# Side-chain changes in a minibinder against the Helicobacter ATP synthase epsilon chain

The landmark of this site is a tryptophan, the only one in the target sequence. It sits in a loop of the Helicobacter ATP synthase epsilon chain, beside largely hydrophobic strands with a few acidic residues around them.

Target sequence: MALLKISVVVPEGEVYTGEVKSVVLPGVEGEFGVLYGHSNMITLLQAGVIEIETENQKEHIAINWGYAEVTNERVDILADGAVFIKKESDDRDDAISRAKKLLEDASSDRLAVSSVLAKIESL

Starting binder: MNREDFEKMNIKELEDQLAFNKESKELAKEYLEIAKMKLARQLAELAKNGPSKKVLHKISFFTMLVGIGKDKIEEVKEEIAIVKELLAQKRAQ

The binder has 93 residues and faces the target with its second and third helices. All the structures and binding effects here come from computation, and none has been measured. Each step is made on, and compared with, the best design so far, which I call the template.

## Step 1: Ile68Val

Binder Ile68, on helix 3, rests against the target's Tyr67, Glu69 and Leu78. The predicted verdict on valine is that it strongly destabilizes binding, so the template stays.

The variant cannot be placed reliably on the target, leaving no new contacts to read. Valine is one carbon smaller and may simply fall short of this surface.

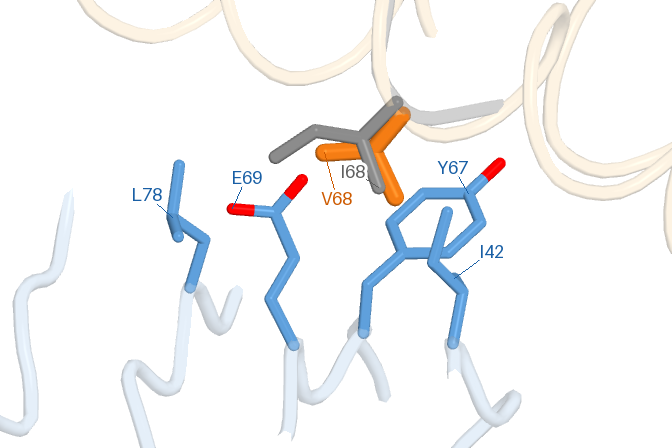
Ile68Val laid onto the template's pose, with the old side chain gray, the new one orange, and target Ile42, Tyr67, Glu69 and Leu78 blue. Only one of the repeated predictions is pictured each time, with dashes for its possible hydrogen bonds; some don't hold up in repeat predictions, and the text doesn't count them.

## Step 2: Leu27Gln/Glu30Leu

On binder helix 2, Leu27 grazes target Leu44, and Glu30 just reaches target Arg110. For this variant, predicted affinity falls sharply, and neither change is kept.

No trustworthy model of the complex emerges. Exchanging the positions of greasy and polar side chains may disturb this face of the helix, but the two effects cannot be separated.

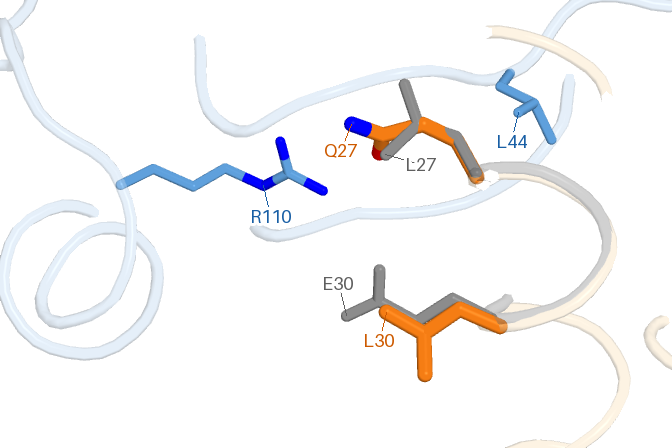
Leu27Gln/Glu30Leu laid onto the template's pose, near target Leu44 and Arg110.

## Step 3: Lys72Trp

Binder Lys72, on helix 3, lies against target Ile42 and Leu44 and hydrogen-bonds to the Ile42 backbone. Introducing tryptophan decreases computed affinity, so lysine stays.

The indole meets target Thr43 and Leu44 but does not replace the hydrogen bond. Binder Tyr31 also loses its bond to the target's Leu45 backbone. The added bulk probably cannot repay those polar losses.

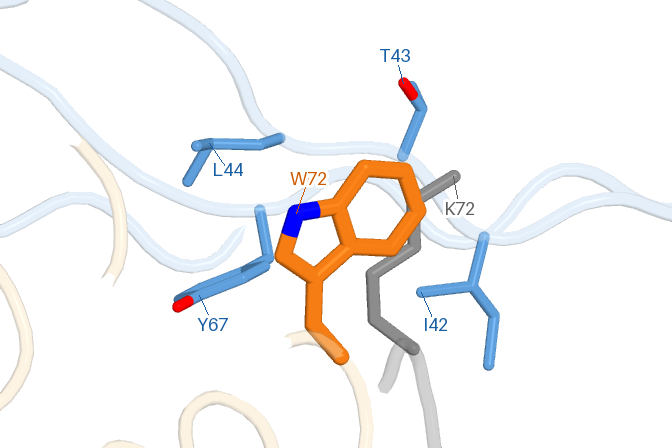
Lys72Trp with target Ile42, Thr43, Leu44 and Tyr67.

## Step 4: Leu27Val

Here binder Leu27, with its light touch on target Leu44, is shortened on its own. The change is modelled as destabilizing for binding and is dropped.

Val27 settles against target Ile42 and Thr43 as the binder shifts. Binder Lys58 gains a salt bridge to target Asp80, but binder Tyr31 loses its backbone hydrogen bond and binder Phe20 leaves target Glu29. The rearrangement seems to cost more than it returns.

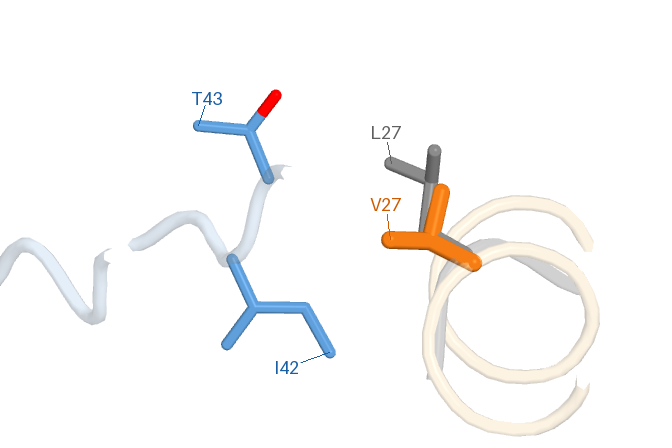
Leu27Val beside target Ile42 and Thr43, with the old binder laid onto the new pose.

## Step 5: Lys38Arg

Binder Lys38, on helix 2, lies along target Trp65 and Asp80 and forms a salt bridge with the latter. With arginine, expected affinity falls far below that of the template, which stands.

Arg38 keeps the salt bridge but loses the packing, while binder Ile68 and Lys72 also give up contacts. Charge alone is apparently not enough, and the broad guanidinium group may fit less well beside the tryptophan.

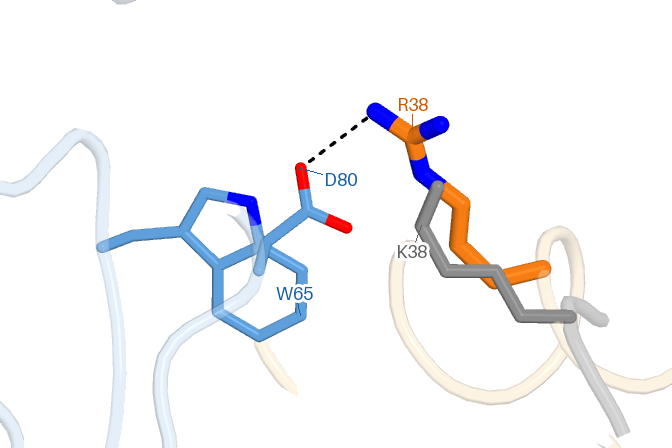
Lys38Arg with target Trp65 and Asp80.

## Step 6: Ser24Gln

Binder Ser24, on helix 2, hydrogen-bonds to target Glu29. Putting glutamine here increases predicted affinity, and this variant becomes the template.

Gln24 only brushes target Val28, Glu29 and Leu44, while binder Ile68 gains contact with target Ile42. A longer polar side chain may span the gap more comfortably, though such light contacts do not really explain the gain.

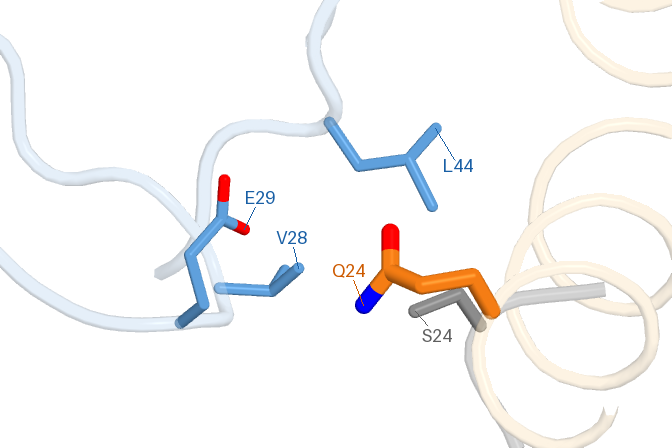
Ser24Gln with target Val28, Glu29 and Leu44.

## Step 7: Glu23His/Phe62Tyr

Binder Glu23, on helix 2, has no lasting contact with the target, and Phe62, on helix 3, sits against target Pro11. The pair is computed to stabilize binding, and both changes are carried forward.

Tyr62 keeps the proline contact and adds a hydrogen bond to target Asp80, although binder Lys38 loses its packing there. His23 lightly touches target Glu29. Either the new hydroxyl or the removal of a negative charge near Glu29 could help, and neither is tested alone.

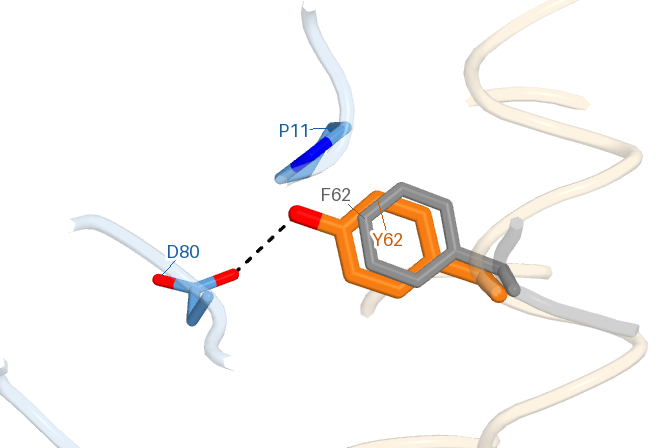
Phe62Tyr with target Pro11 and Asp80.

## Step 8: Ile68Met

Binder Ile68, against target Tyr67, Glu69 and Leu78, now gets a longer, more flexible side chain. Modelled affinity stays about level, so isoleucine remains.

Met68 covers the same residues along with target Ile42, while binder Met64 loses touch with target Leu78. Read beside step 1, this suggests that sufficient hydrophobic reach matters more than exact shape.

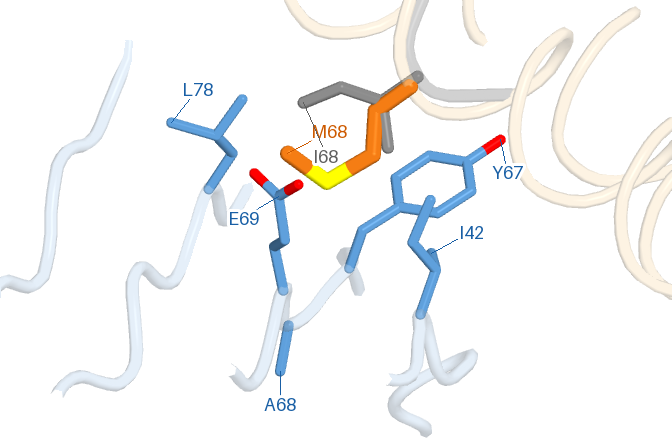
Ile68Met with target Ile42, Tyr67, Glu69 and Leu78.

## Step 9: His23Tyr/Phe61Tyr

Binder His23 skims target Glu29, while Phe61, on binder helix 3, nestles among target Val9, Val10, Pro11, Leu78 and Ala79. Introducing both tyrosines greatly decreases predicted affinity, and the pair is discarded.

Tyr23 presses against Glu29, and a hydrogen bond that binder Gln24 makes to that residue in the template disappears. Tyr61 hydrogen-bonds to the backbone of Val9 and Ala79. Burying a hydroxyl may cost more than those bonds return, but the trouble could equally lie at position 23.

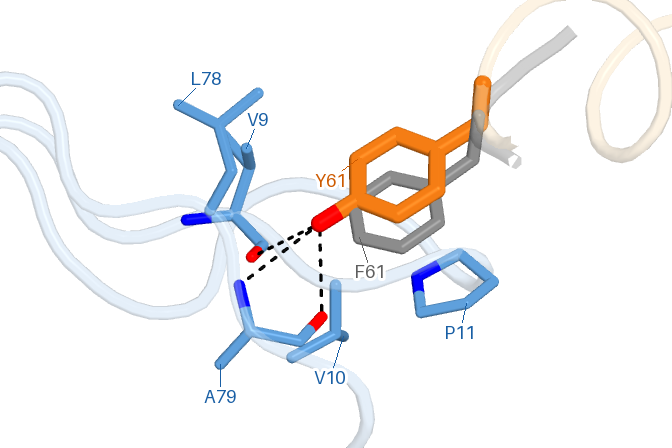
Phe61Tyr with target Val9, Val10, Pro11, Leu78 and Ala79.

## Step 10: Phe61Trp

This time binder Phe61 changes alone, in the same hydrophobic patch around target Val9 and Leu78. The computed verdict is destabilizing for binding, so phenylalanine stays.

Trp61 holds most of the patch but loses target Ala79. The binder moves, with its Phe20 and Gln24 trading target Glu29 for Met41. The larger ring probably cannot be accommodated without displacing the helices.

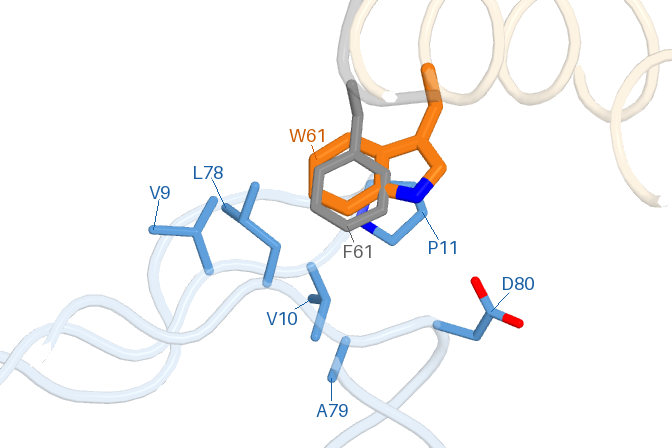
Phe61Trp with target Val9, Val10, Pro11, Leu78, Ala79 and Asp80.

## Step 11: His23Lys

Binder His23 makes only glancing contact with target Glu29. For the lysine variant, expected affinity is essentially level, and the template is unchanged.

Lys23 finds no steady partner despite the nearby carboxylate. A flexible charge at the rim may be just as well off in water.

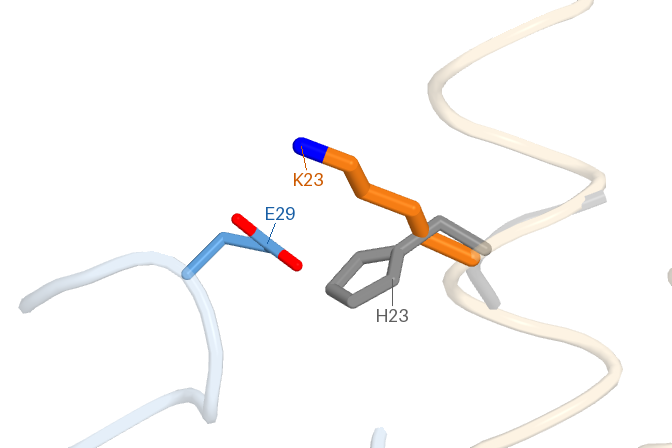
His23Lys with target Glu29.

## Step 12: Tyr31Phe

Binder Tyr31, on helix 2, contacts target Val28, Leu44, Leu45, Trp65 and Tyr67, and hydrogen-bonds to the Leu45 backbone. Removing its hydroxyl increases modelled affinity, giving a new template.

Phe31 keeps Leu44, Trp65 and Tyr67, and the binder repositions. Its Phe20 and Gln24 move from target Glu29 to Met41, while its His23 closes on Glu29. Losing the hydroxyl may let the helices settle better. A similar movement accompanies the predicted loss in step 10, however, so the shift alone is no explanation.

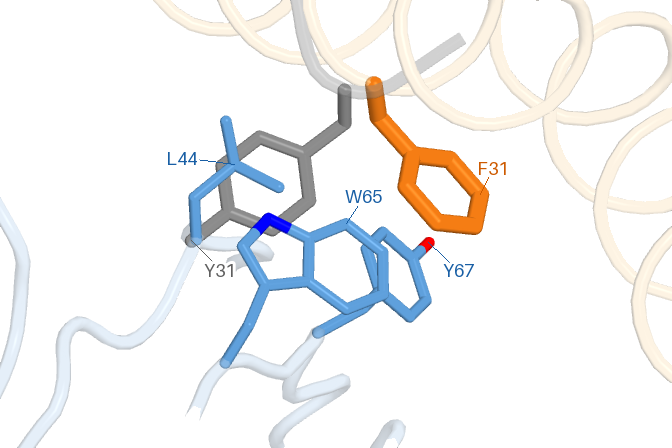
Tyr31Phe with target Leu44, Trp65 and Tyr67, the old binder laid onto the new pose.

## Step 13: Leu27Asn/Ile68Lys

In the shifted template, binder Leu27 grazes target Glu29, Ile42 and Thr43, and binder Ile68 leans on target Tyr67. The pair is predicted to destabilize binding and is not kept.

Asn27 stays marginal. Lys68 leaves Tyr67, touches target Leu78 and forms a salt bridge with target Glu69, while binder Lys72 loses the bridge it now makes to that glutamate. The design may be giving up two hydrophobic side chains merely to relocate an ion pair, though neither change can be blamed alone.

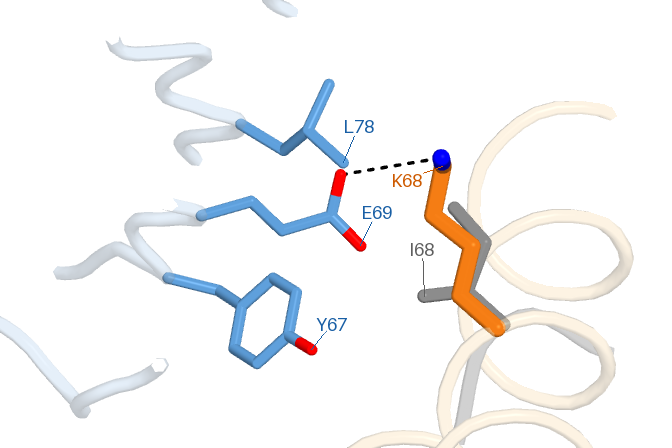
Ile68Lys with target Tyr67, Glu69 and Leu78.

## Step 14: Leu27Ile

Binder Leu27, loosely touching target Glu29, Ile42 and Thr43, is swapped for its isomer. Computed affinity stays about level, and leucine is retained.

Ile27 sits more firmly on Ile42 and Thr43. Valine reaches the same residues in step 4, on an earlier template, with a predicted loss, so keeping leucine's size may matter more than making these contacts.

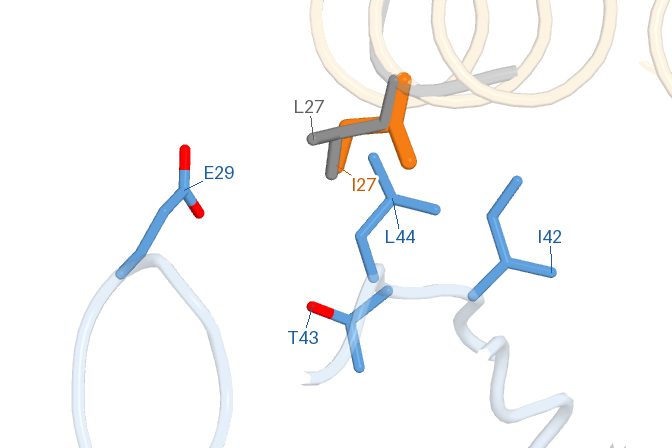
Leu27Ile with target Glu29, Ile42, Thr43 and Leu44.

## Step 15: Lys72Val

Binder Lys72 now lies against target Ile42 and pairs its charge with target Glu69. Introducing valine decreases predicted affinity by a wide margin, so lysine stays.

Val72 scarcely reaches target Ile42 and Tyr67, and the salt bridge is gone. Together with the tryptophan of step 3, this suggests a need for a long side chain with a charged, hydrogen-bonding tip.

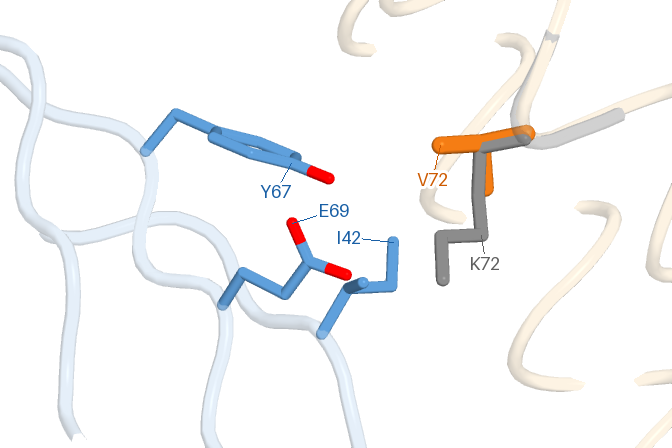
Lys72Val with target Ile42, Tyr67 and Glu69.

## Step 16: Asn21Ser/Phe31Leu

On binder helix 2, Asn21 makes no consistent target contact, while Phe31 fits against target Leu44, Trp65 and Tyr67. The modelled verdict is neutral for binding, and the template stands.

Ser21 likewise has no partner, and Leu31 touches the same residues as the ring did. Binder Leu27 and Met64 gain contact with target Ile42 and Leu78, respectively. Unless the two changes offset each other, position 31 seems not to require an aromatic ring.

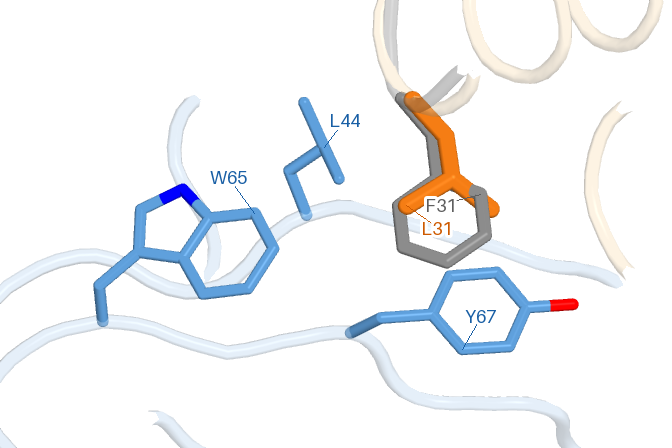
Phe31Leu with target Leu44, Trp65 and Tyr67.

## Step 17: Leu65Met

The binder's Leu65, on helix 3, meets the target's Trp65 and Leu78. For the methionine variant, expected affinity holds roughly steady, and the change is not adopted.

Met65 keeps both partners, and binder Met64 picks up Leu78. A nonpolar side chain of similar volume apparently does the same job.

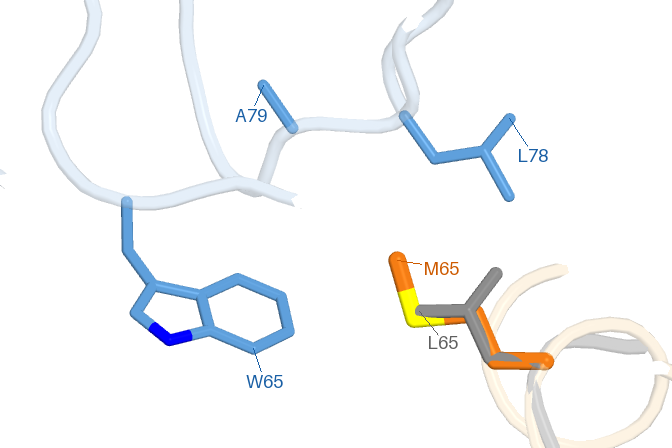
Leu65Met with target Trp65, Leu78 and Ala79.

## Step 18: Lys77Glu

Binder Lys77, on helix 3, has no stable contact with the target. Reversing its charge leaves computed affinity about unchanged, so the template keeps lysine.

Glu77 also stays clear of the target, which is probably why its charge matters so little.

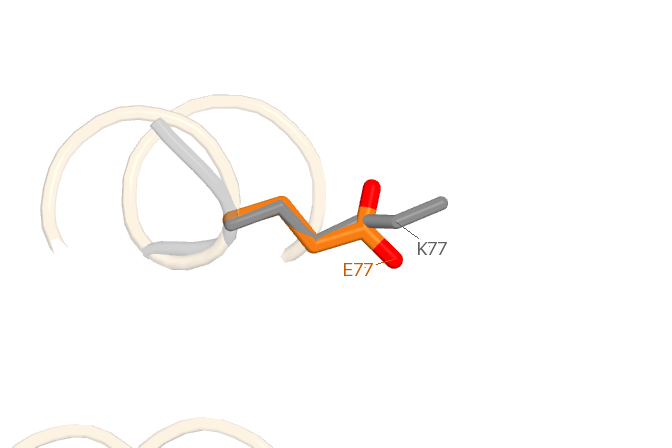
Lys77Glu, with no target residue close enough to be drawn.

## Step 19: His57Tyr

Binder His57, on helix 3, rests on target Pro11. Tyrosine is predicted to be neutral for binding, and histidine stays.

Tyr57 keeps the proline and extends to target Glu12. Either ring can cover Pro11, and the added contact may be too exposed to contribute much.

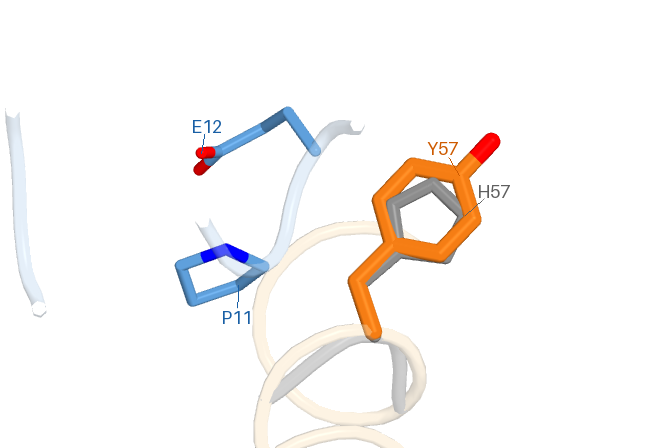
His57Tyr with target Pro11 and Glu12.

## The best design and what the target wants

The best design is the template from step 12, carrying Glu23His/Ser24Gln/Tyr31Phe/Phe62Tyr. It is predicted to bind far better than the starting design, and its interface is modelled with confidence.

Final sequence: MNREDFEKMNIKELEDQLAFNKHQKELAKEFLEIAKMKLARQLAELAKNGPSKKVLHKISFYTMLVGIGKDKIEEVKEEIAIVKELLAQKRAQ

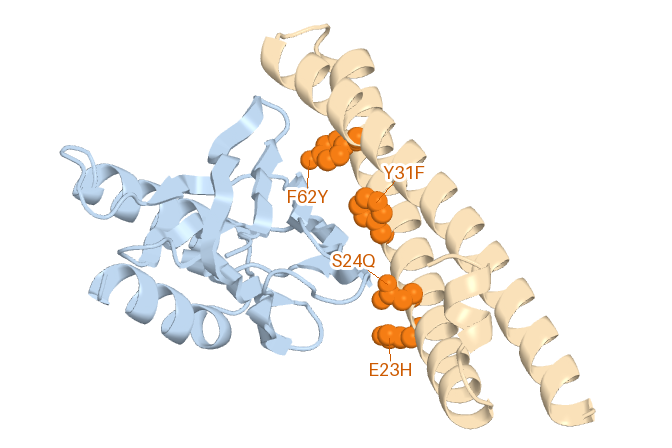
The whole final complex, with the target pale blue, the binder pale orange and the side chains that differ from the start as orange spheres.

The predictions favor a hydrophobic center with well-matched side chains. Binder position 61 does best with phenylalanine, against target Val9, Val10, Pro11, Leu78 and Ala79. Binder Phe31, Ile34 and Leu65 surround target Trp65, with phenylalanine preferred to tyrosine at 31, leucine apparently tolerated there, and methionine acceptable at 65. Binder position 68, on target Tyr67, takes isoleucine or methionine, and position 27 takes leucine or isoleucine.

Around that center, the predictions favor polar side chains that reach the target's acids and backbone. Binder Lys38 and Lys72 combine packing with salt bridges to target Asp80 and Glu69, respectively. Binder Gln24 ends up against target Met41, hydrogen-bonded to the Ile42 backbone. Binder His23 and Tyr62, favored as a pair, hydrogen-bond to target Glu29 and Asp80.

In the binder, the models argue against valine at 27 or 68, tryptophan at 61, arginine at 38 and hydrophobic replacements at 72. Polar residues at 27, lysine at 68 and tyrosine at 61 are also suspect, though each appears only in a paired change. Judge any added hydrogen bond or salt bridge by what it displaces, since several variants here gain one and still lose predicted affinity.